A nanobody against a bacterial translational repressor

The target was a bacterial protein described as the cytotoxic translational repressor of a toxin-antitoxin stability system. The binding site spanned its N-terminal segment, a short strand and the neighbouring helices, and the binder was a nanobody of 124 residues. All structures and binding effects described here were computed, not measured, and may be mistaken.

Target sequence: MQSSRRVLFTQEFKRNIKNLAKKYRSIRADLTPYITQLENGELPGDQIPGIEQHVYKVRVPNQSAGKGKRGGFRMIYYLKLKEEIILLSMYSKTIKTDISIEEITQIIKNNS

Starting nanobody, numbered sequentially along the chain: QVQLVESGGGLVQTGDSLRLSCAASGRTFSIYTMGWFRQAPGKERELVAAIYLRSGSTYYADFAKGRFTISRDNAKNMLYLRMSSLKPEDTAVYYCAALVRNITPDDAEWYDYWGQGTQVTVSS

This is the structural model for those sequences.
Amino acid sequence: MQSSRRVLFTQEFKRNIKNLAKKYRSIRADLTPYITQLENGELPGDQIPGIEQHVYKVRVPNQSAGKGKRGGFRMIYYLKLKEEIILLSMYSKTIKTDISIEEITQIIKNNS
Amino acid sequence: QVQLVESGGGLVQTGDSLRLSCAASGRTFSIYTMGWFRQAPGKERELVAAIYLRSGSTYYADFAKGRFTISRDNAKNMLYLRMSSLKPEDTAVYYCAALVRNITPDDAEWYDYWGQGTQVTVSS
């Protein structure tokens, strides 16, 4: 059984994962269910208001740190095309409280 | 499950060409992307090239562009890497890998299945 939606990583997202993985070795396992949902056509998390693009934020548990969804990671993604998701940013809630619309917009511009 | 077996490695001289082969067996219908990675001693495993099985689109590392060609034979479940203009810095163990996810193919940590590797040594 094959999914129909492509999930692409920005250079920013790749750097985020590489850096977080140094401390949180299970991060890819924590992300896997969410990537699977995206590939299957689901849009987990909540849409971020105030942005013209369809941008979402999803709460991801941090198994390495023993944190559930509230205190774990945030993954930011956008639905660029019907069949294409772009993963924009990933951060630990412990280190960063929130991501701004300006930051999101800049990541989108850098990957256009 | 999926099993991958590489062959075709060996000792060659600078400037030579070499073709690596990878035989895939098992539940191969689940694979979105196949790729070749390499690992030199003391270095991290790095992407050489990948091919999206549905579209046939290819993805190459910068060092491979113009010198290496990834291809496949779907009827035989074979993946190939033709390497030309080989240099000593291409010396590494080369791995065949398969990815069951439709994601960016350049991070080895996301690949689901791996072969045992085949050594390529390029002498000066």

In the starting model, the nanobody's CDR3 ran along the target strand containing R6, V7 and F9, and reached helical residues including K14, R28, I35 and E39. From CDR1 and CDR2, Y32 and R54 met the target's Q2. Each mutant carried one mutation and was compared with the template, the best design up to that point, which at first was the starting nanobody.

The R101E mutation in CDR3 greatly reduced predicted binding. The template's arginine formed a hydrogen bond to the target's T36 and a salt bridge with E39, whereas the mutant could not be placed reliably on the target. Reversing the charge probably turned attraction to E39 into repulsion.

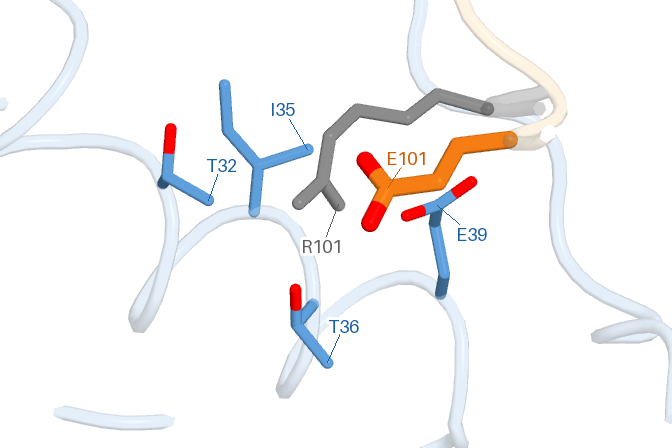
R101E laid onto the template's pose near T32, I35, T36 and E39, with the old side chain in gray, the new one in orange and target residues in blue. Throughout, dashed lines are the polar contacts of just the one model drawn; the description keeps to bonds found in a majority of the models.

With R101M, predicted binding was reduced, and the model settled on no clear arrangement of the two proteins. Methionine is long and flexible like arginine, but has neither its charge nor its hydrogen bond donors. Length alone was apparently not enough beside the target's T36 and E39.

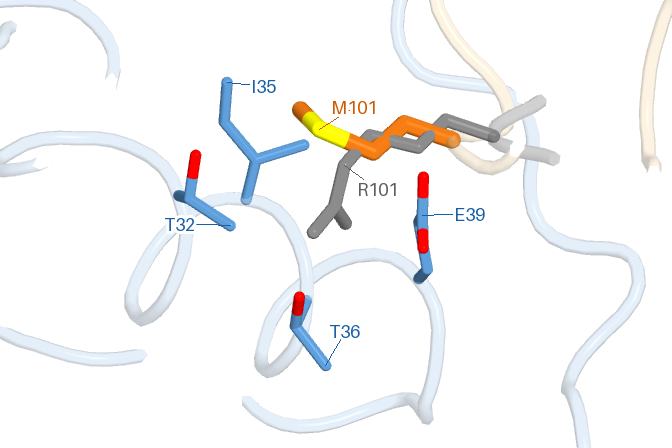
R101M shown with target residues T32, I35, T36 and E39.

T104Y, also in CDR3, caused a large reduction in predicted binding. The threonine paired backbone to backbone with the target's V7, hydrogen bonded to the backbone of F9 and rested against that residue. No dependable complex emerged with tyrosine, whose ring may have been too bulky for a position held so close to the strand.

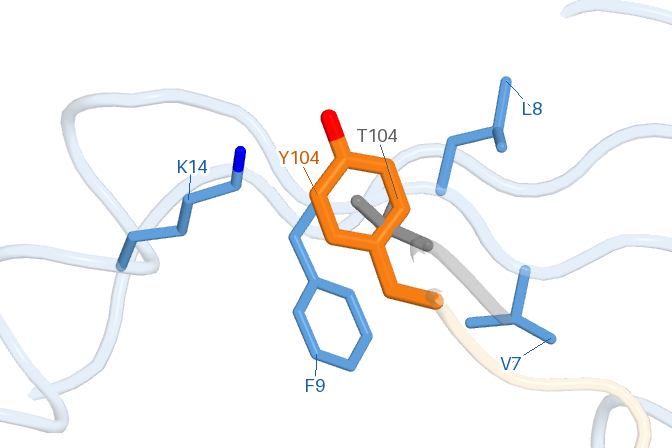
T104Y laid onto the template's pose beside target residues V7, L8, F9 and K14.

Predicted binding was reduced by N102L. In the template, this CDR3 asparagine lay against the target's R6 and made backbone hydrogen bonds with V7 and E39. Leucine has the same backbone groups, yet the mutant's position on the target was uncertain, suggesting that the polar side chain helped to seat this stretch of the loop.

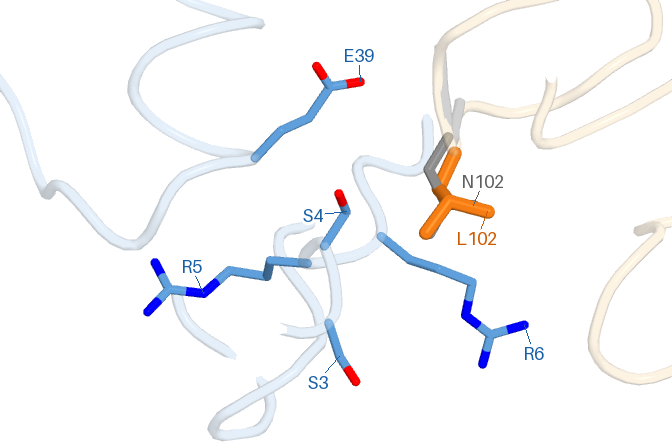
N102L shown with target residues S3 to R6 and E39.

F29I, in CDR1, left predicted binding essentially unchanged. The phenylalanine only grazed the target's M1 and Q2, and the isoleucine made no lasting contact. There was apparently little to lose at this edge of the site, and the template kept F29.

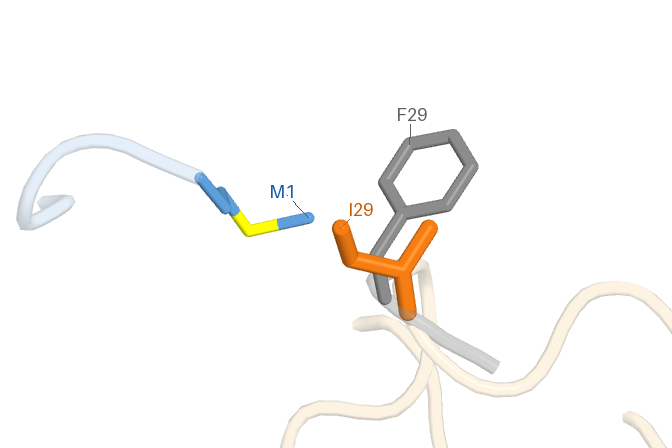
F29I shown with the target's M1.

The CDR3 mutation D107Y reduced predicted binding. Aspartate had formed a salt bridge with the target's R28, while tyrosine instead lay against F9, K14 and I17. The nanobody's E109 also exchanged its packing against R28 for a backbone hydrogen bond. The new contacts of the aromatic ring seemed not to repay the loss of the charge pair.

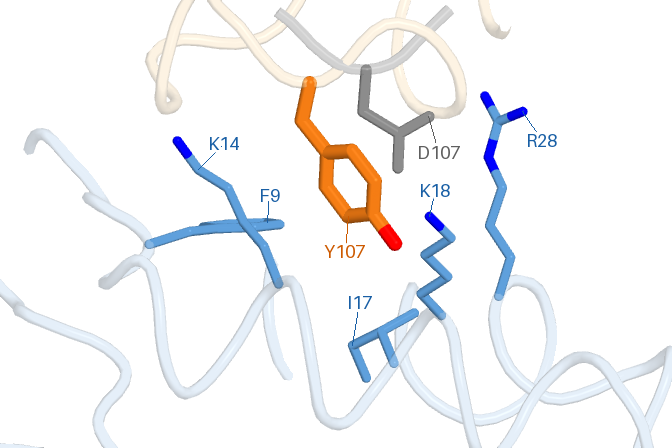
D107Y shown with target residues F9, K14, I17, K18 and R28.

For R101Q, predicted binding was greatly reduced, and no trustworthy bound structure was obtained. Glutamine can donate hydrogen bonds, but it is shorter than arginine and cannot form a salt bridge with the target's E39. Together with the glutamate and methionine mutants, this suggested that position 101 needed a positive charge, though the contacts did not explain why glutamine fared worse than methionine.

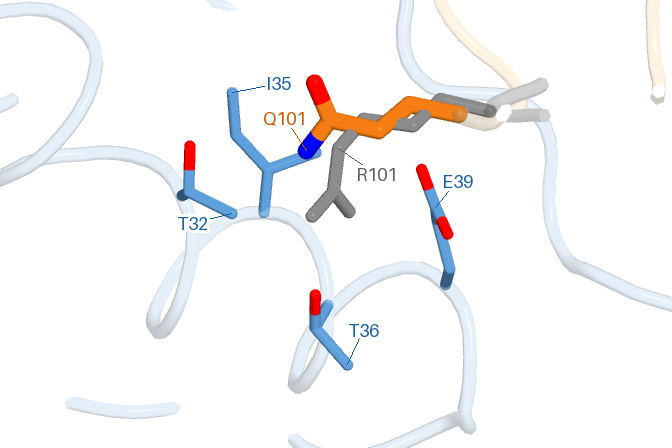
R101Q shown with target residues T32, I35, T36 and E39.

D107N sharply reduced predicted binding, leaving the nanobody without a well-defined placement. Asparagine is nearly the same size and shape as aspartate, so the likeliest cause was the loss of the negative charge that paired with the target's R28. Tyrosine had also removed that charge, but its added packing may have softened the loss.

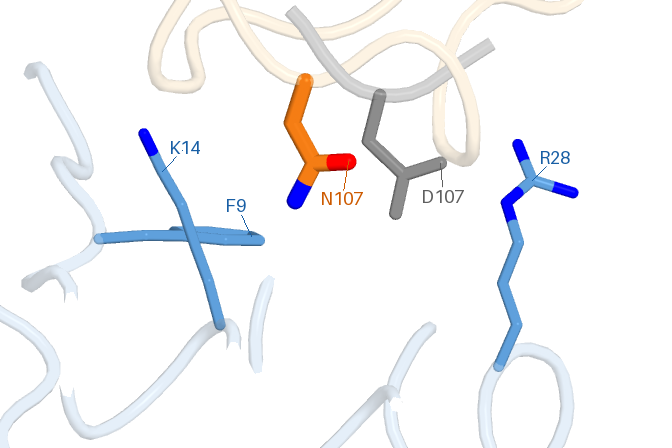
D107N shown with target residues F9, K14 and R28.

With T104D, predicted binding was improved. Aspartate preserved the threonine's backbone pairing with the target's V7, its hydrogen bond to the F9 backbone and its packing on F9. It added contact with L8 and a salt bridge with K14, while the nanobody's R101 now also packed against E39. A short acidic side chain apparently fitted beside the strand and took advantage of the nearby lysine. This mutant became the template.

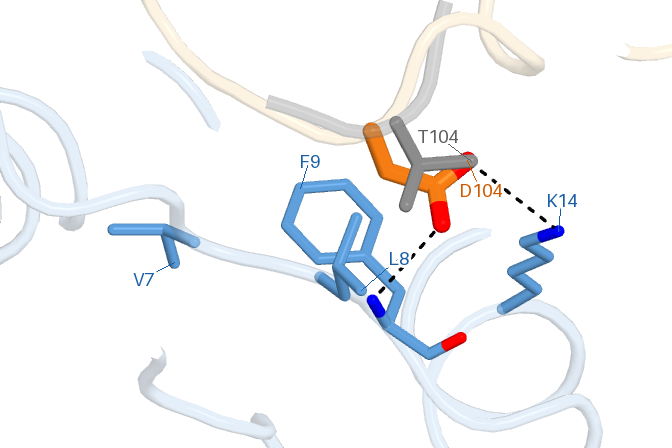
T104D shown with target residues V7, L8, F9 and K14.

N102M greatly reduced predicted binding relative to the new template. There, the asparagine hydrogen bonded to the side chain and backbone of the target's S4, in addition to its contacts with R6, V7 and E39. The methionine mutant gave no reliable model of the complex. As with leucine, a nonpolar side chain was probably a poor match for these polar surroundings.

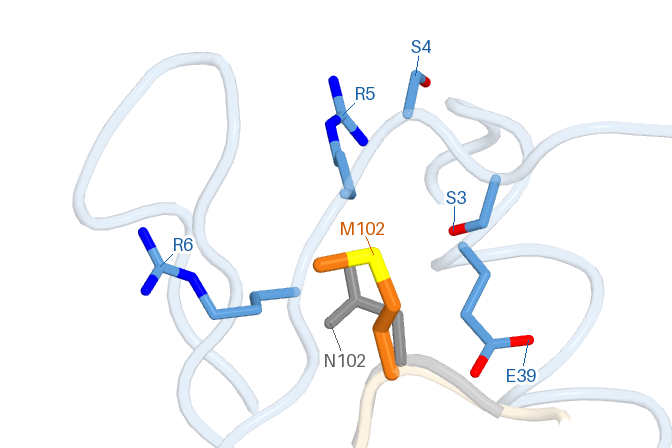
N102M shown with target residues S3 to R6 and E39.

Predicted binding was reduced with R101K. Lysine retained the positive charge but merely rested against the target's T32, giving up the hydrogen bond to T36 and both the packing and the salt bridge with E39. A salt bridge from the nanobody's framework residue E44 to the target's K18 also disappeared. Charge was therefore only part of the likely requirement, since arginine's longer reach and broad guanidinium group seemed necessary to engage T36 and E39 together.

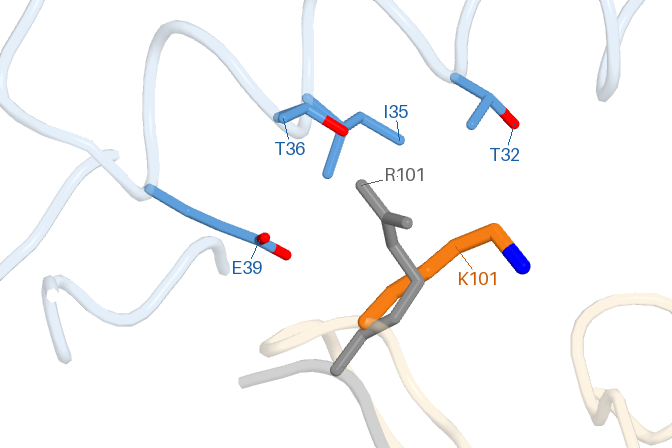
R101K shown with target residues T32, I35, T36 and E39.

The D104I mutation led to a large reduction in predicted binding, and how the mutant sat on the target was unresolved. Isoleucine could neither pair with the target's K14 nor offer a side-chain hydrogen bond to the F9 backbone. Threonine, also branched but bearing a hydroxyl, had supported a defined complex, so a small polar group appeared to matter here.

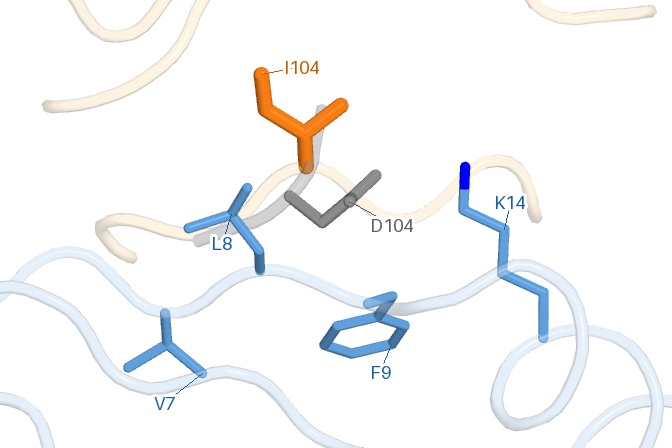
D104I shown with target residues V7, L8, F9 and K14.

D104N reduced predicted binding. Asparagine still touched the target's L8 and F9 and hydrogen bonded to the F9 backbone, but it only packed against K14, and the backbone pairing with V7 was gone. The nanobody also lost the packing of D106 on K14 and the bridge from E44 to the target's K18. Since the shape had hardly changed, the comparison pointed to the value of aspartate's charge.

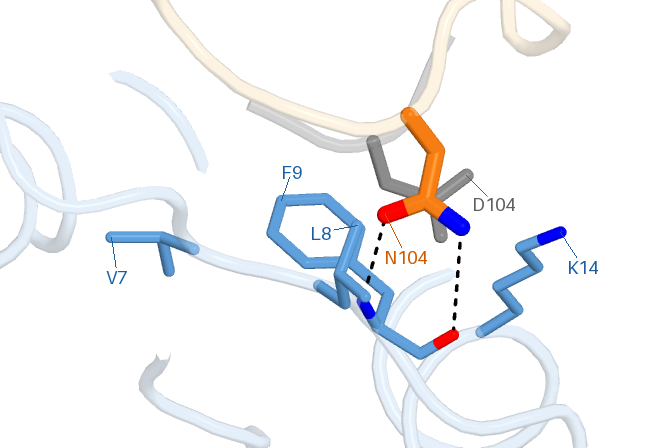
D104N shown with target residues V7, L8, F9 and K14.

With D104E, predicted binding was reduced. Glutamate kept the salt bridge with the target's K14, the hydrogen bonds with V7 and F9 and the contact with L8, but no longer packed on F9, and the nanobody's D106 stopped packing on K14. Elsewhere, its Y32 and N102 gained hydrogen bonds to the target backbone at S3 and R5, and its E109 gained a salt bridge with R28. These mixed changes did not fully explain the result, although the extra methylene may have loosened the local fit.

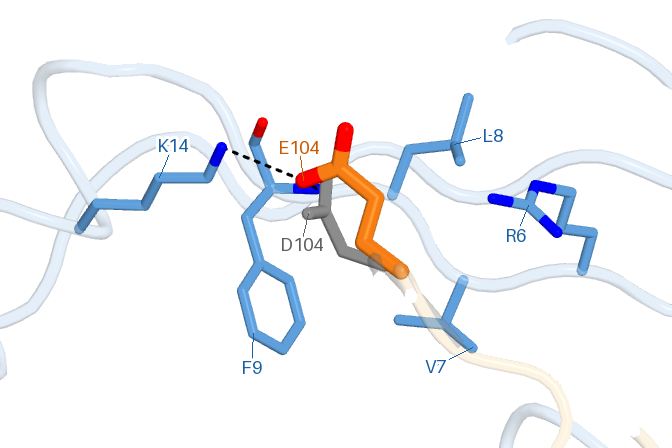
D104E shown with target residues R6 to F9 and K14.

Y32D, in CDR1, reduced predicted binding. The template's tyrosine leaned against the target's S4, whereas the aspartate lost that contact and brought a negative charge close to the target's E39. The nanobody's E44 also parted from the target's K18. Lost packing and repulsion between like charges probably both contributed.

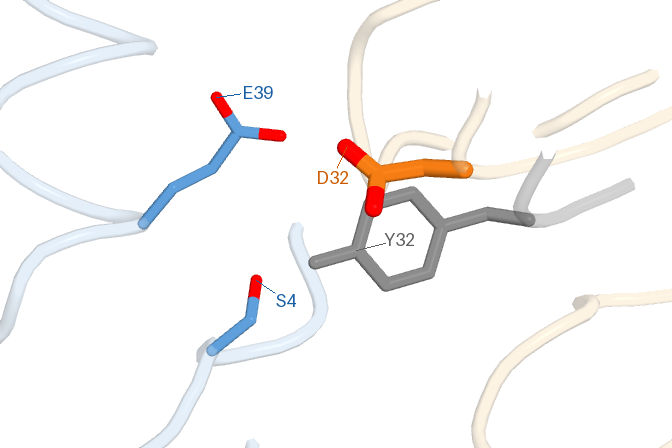
Y32D shown with target residues S4 and E39.

Predicted binding was greatly reduced by W110G. This CDR3 tryptophan covered a largely nonpolar patch formed by the target's F9, R28, L31 and I35, and with glycine no convincing complex was modelled. Removing the indole ring presumably left the patch uncovered, and may also have made the loop more flexible.

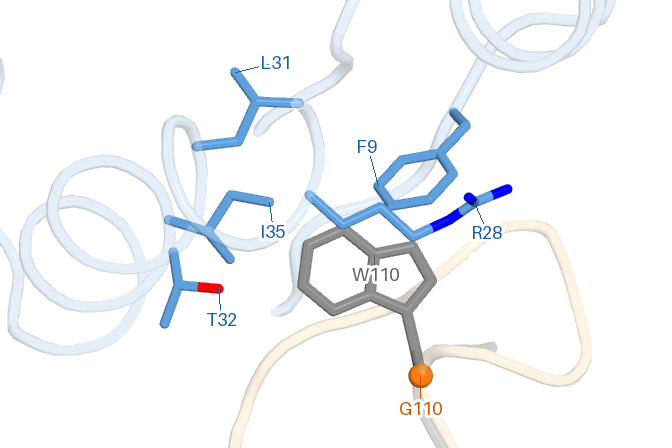
W110G laid onto the template's pose near target residues F9, R28, L31, T32 and I35.

The S55D mutation in CDR2 greatly improved predicted binding. The serine only brushed the target's R6, and the aspartate had no persistent contact with the target. The nanobody even lost the bridge from E44 to K18, the packing of I103 on V7 and that of W110 on F9. The contacts thus did not account for the gain. Longer-range attraction to R6 or an effect on the shape of CDR2 was possible, but neither was established. This mutant became the template.

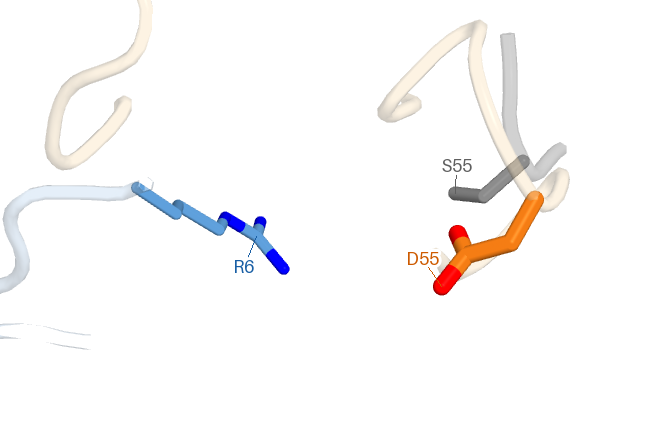
S55D shown with the target's R6.

The best design overall carried T104D and S55D. Its predicted binding was greatly improved over that of the starting nanobody, and its interface was modelled with confidence.

Final nanobody: QVQLVESGGGLVQTGDSLRLSCAASGRTFSIYTMGWFRQAPGKERELVAAIYLRDGSTYYADFAKGRFTISRDNAKNMLYLRMSSLKPEDTAVYYCAALVRNIDPDDAEWYDYWGQGTQVTVSS

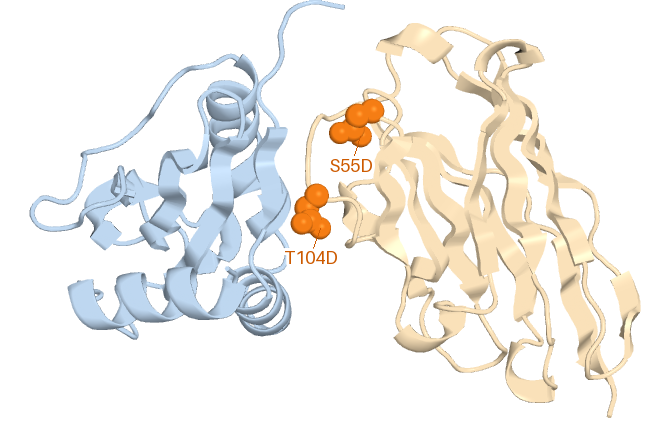
The final complex, with the target in pale blue, the nanobody in pale orange and the side chains that differ from the start as orange spheres.

Against this target, the predictions favored a CDR3 that paired with the strand at V7 and matched the charges around it. The nanobody needed arginine at 101 for the target's T36 and E39, asparagine at 102 for the polar surface near S4 and R6, and aspartates at 104 and 107 for K14 and R28, respectively. Tryptophan at 110 supplied a broad ring against R28 and I35. Outside CDR3, tyrosine was preferred to aspartate at 32, and aspartate to serine at 55, the latter for uncertain reasons, while position 29 tolerated isoleucine.

The predictions argued against acidic groups near the target's E39, nonpolar side chains at 102, bulky or nonpolar ones at 104, and loss of the ring at 110. Even close substitutes, such as lysine at 101, glutamate at 104 or asparagine at 104 or 107, reduced predicted binding, suggesting that this site required both a matching charge and a side chain of the length to place it.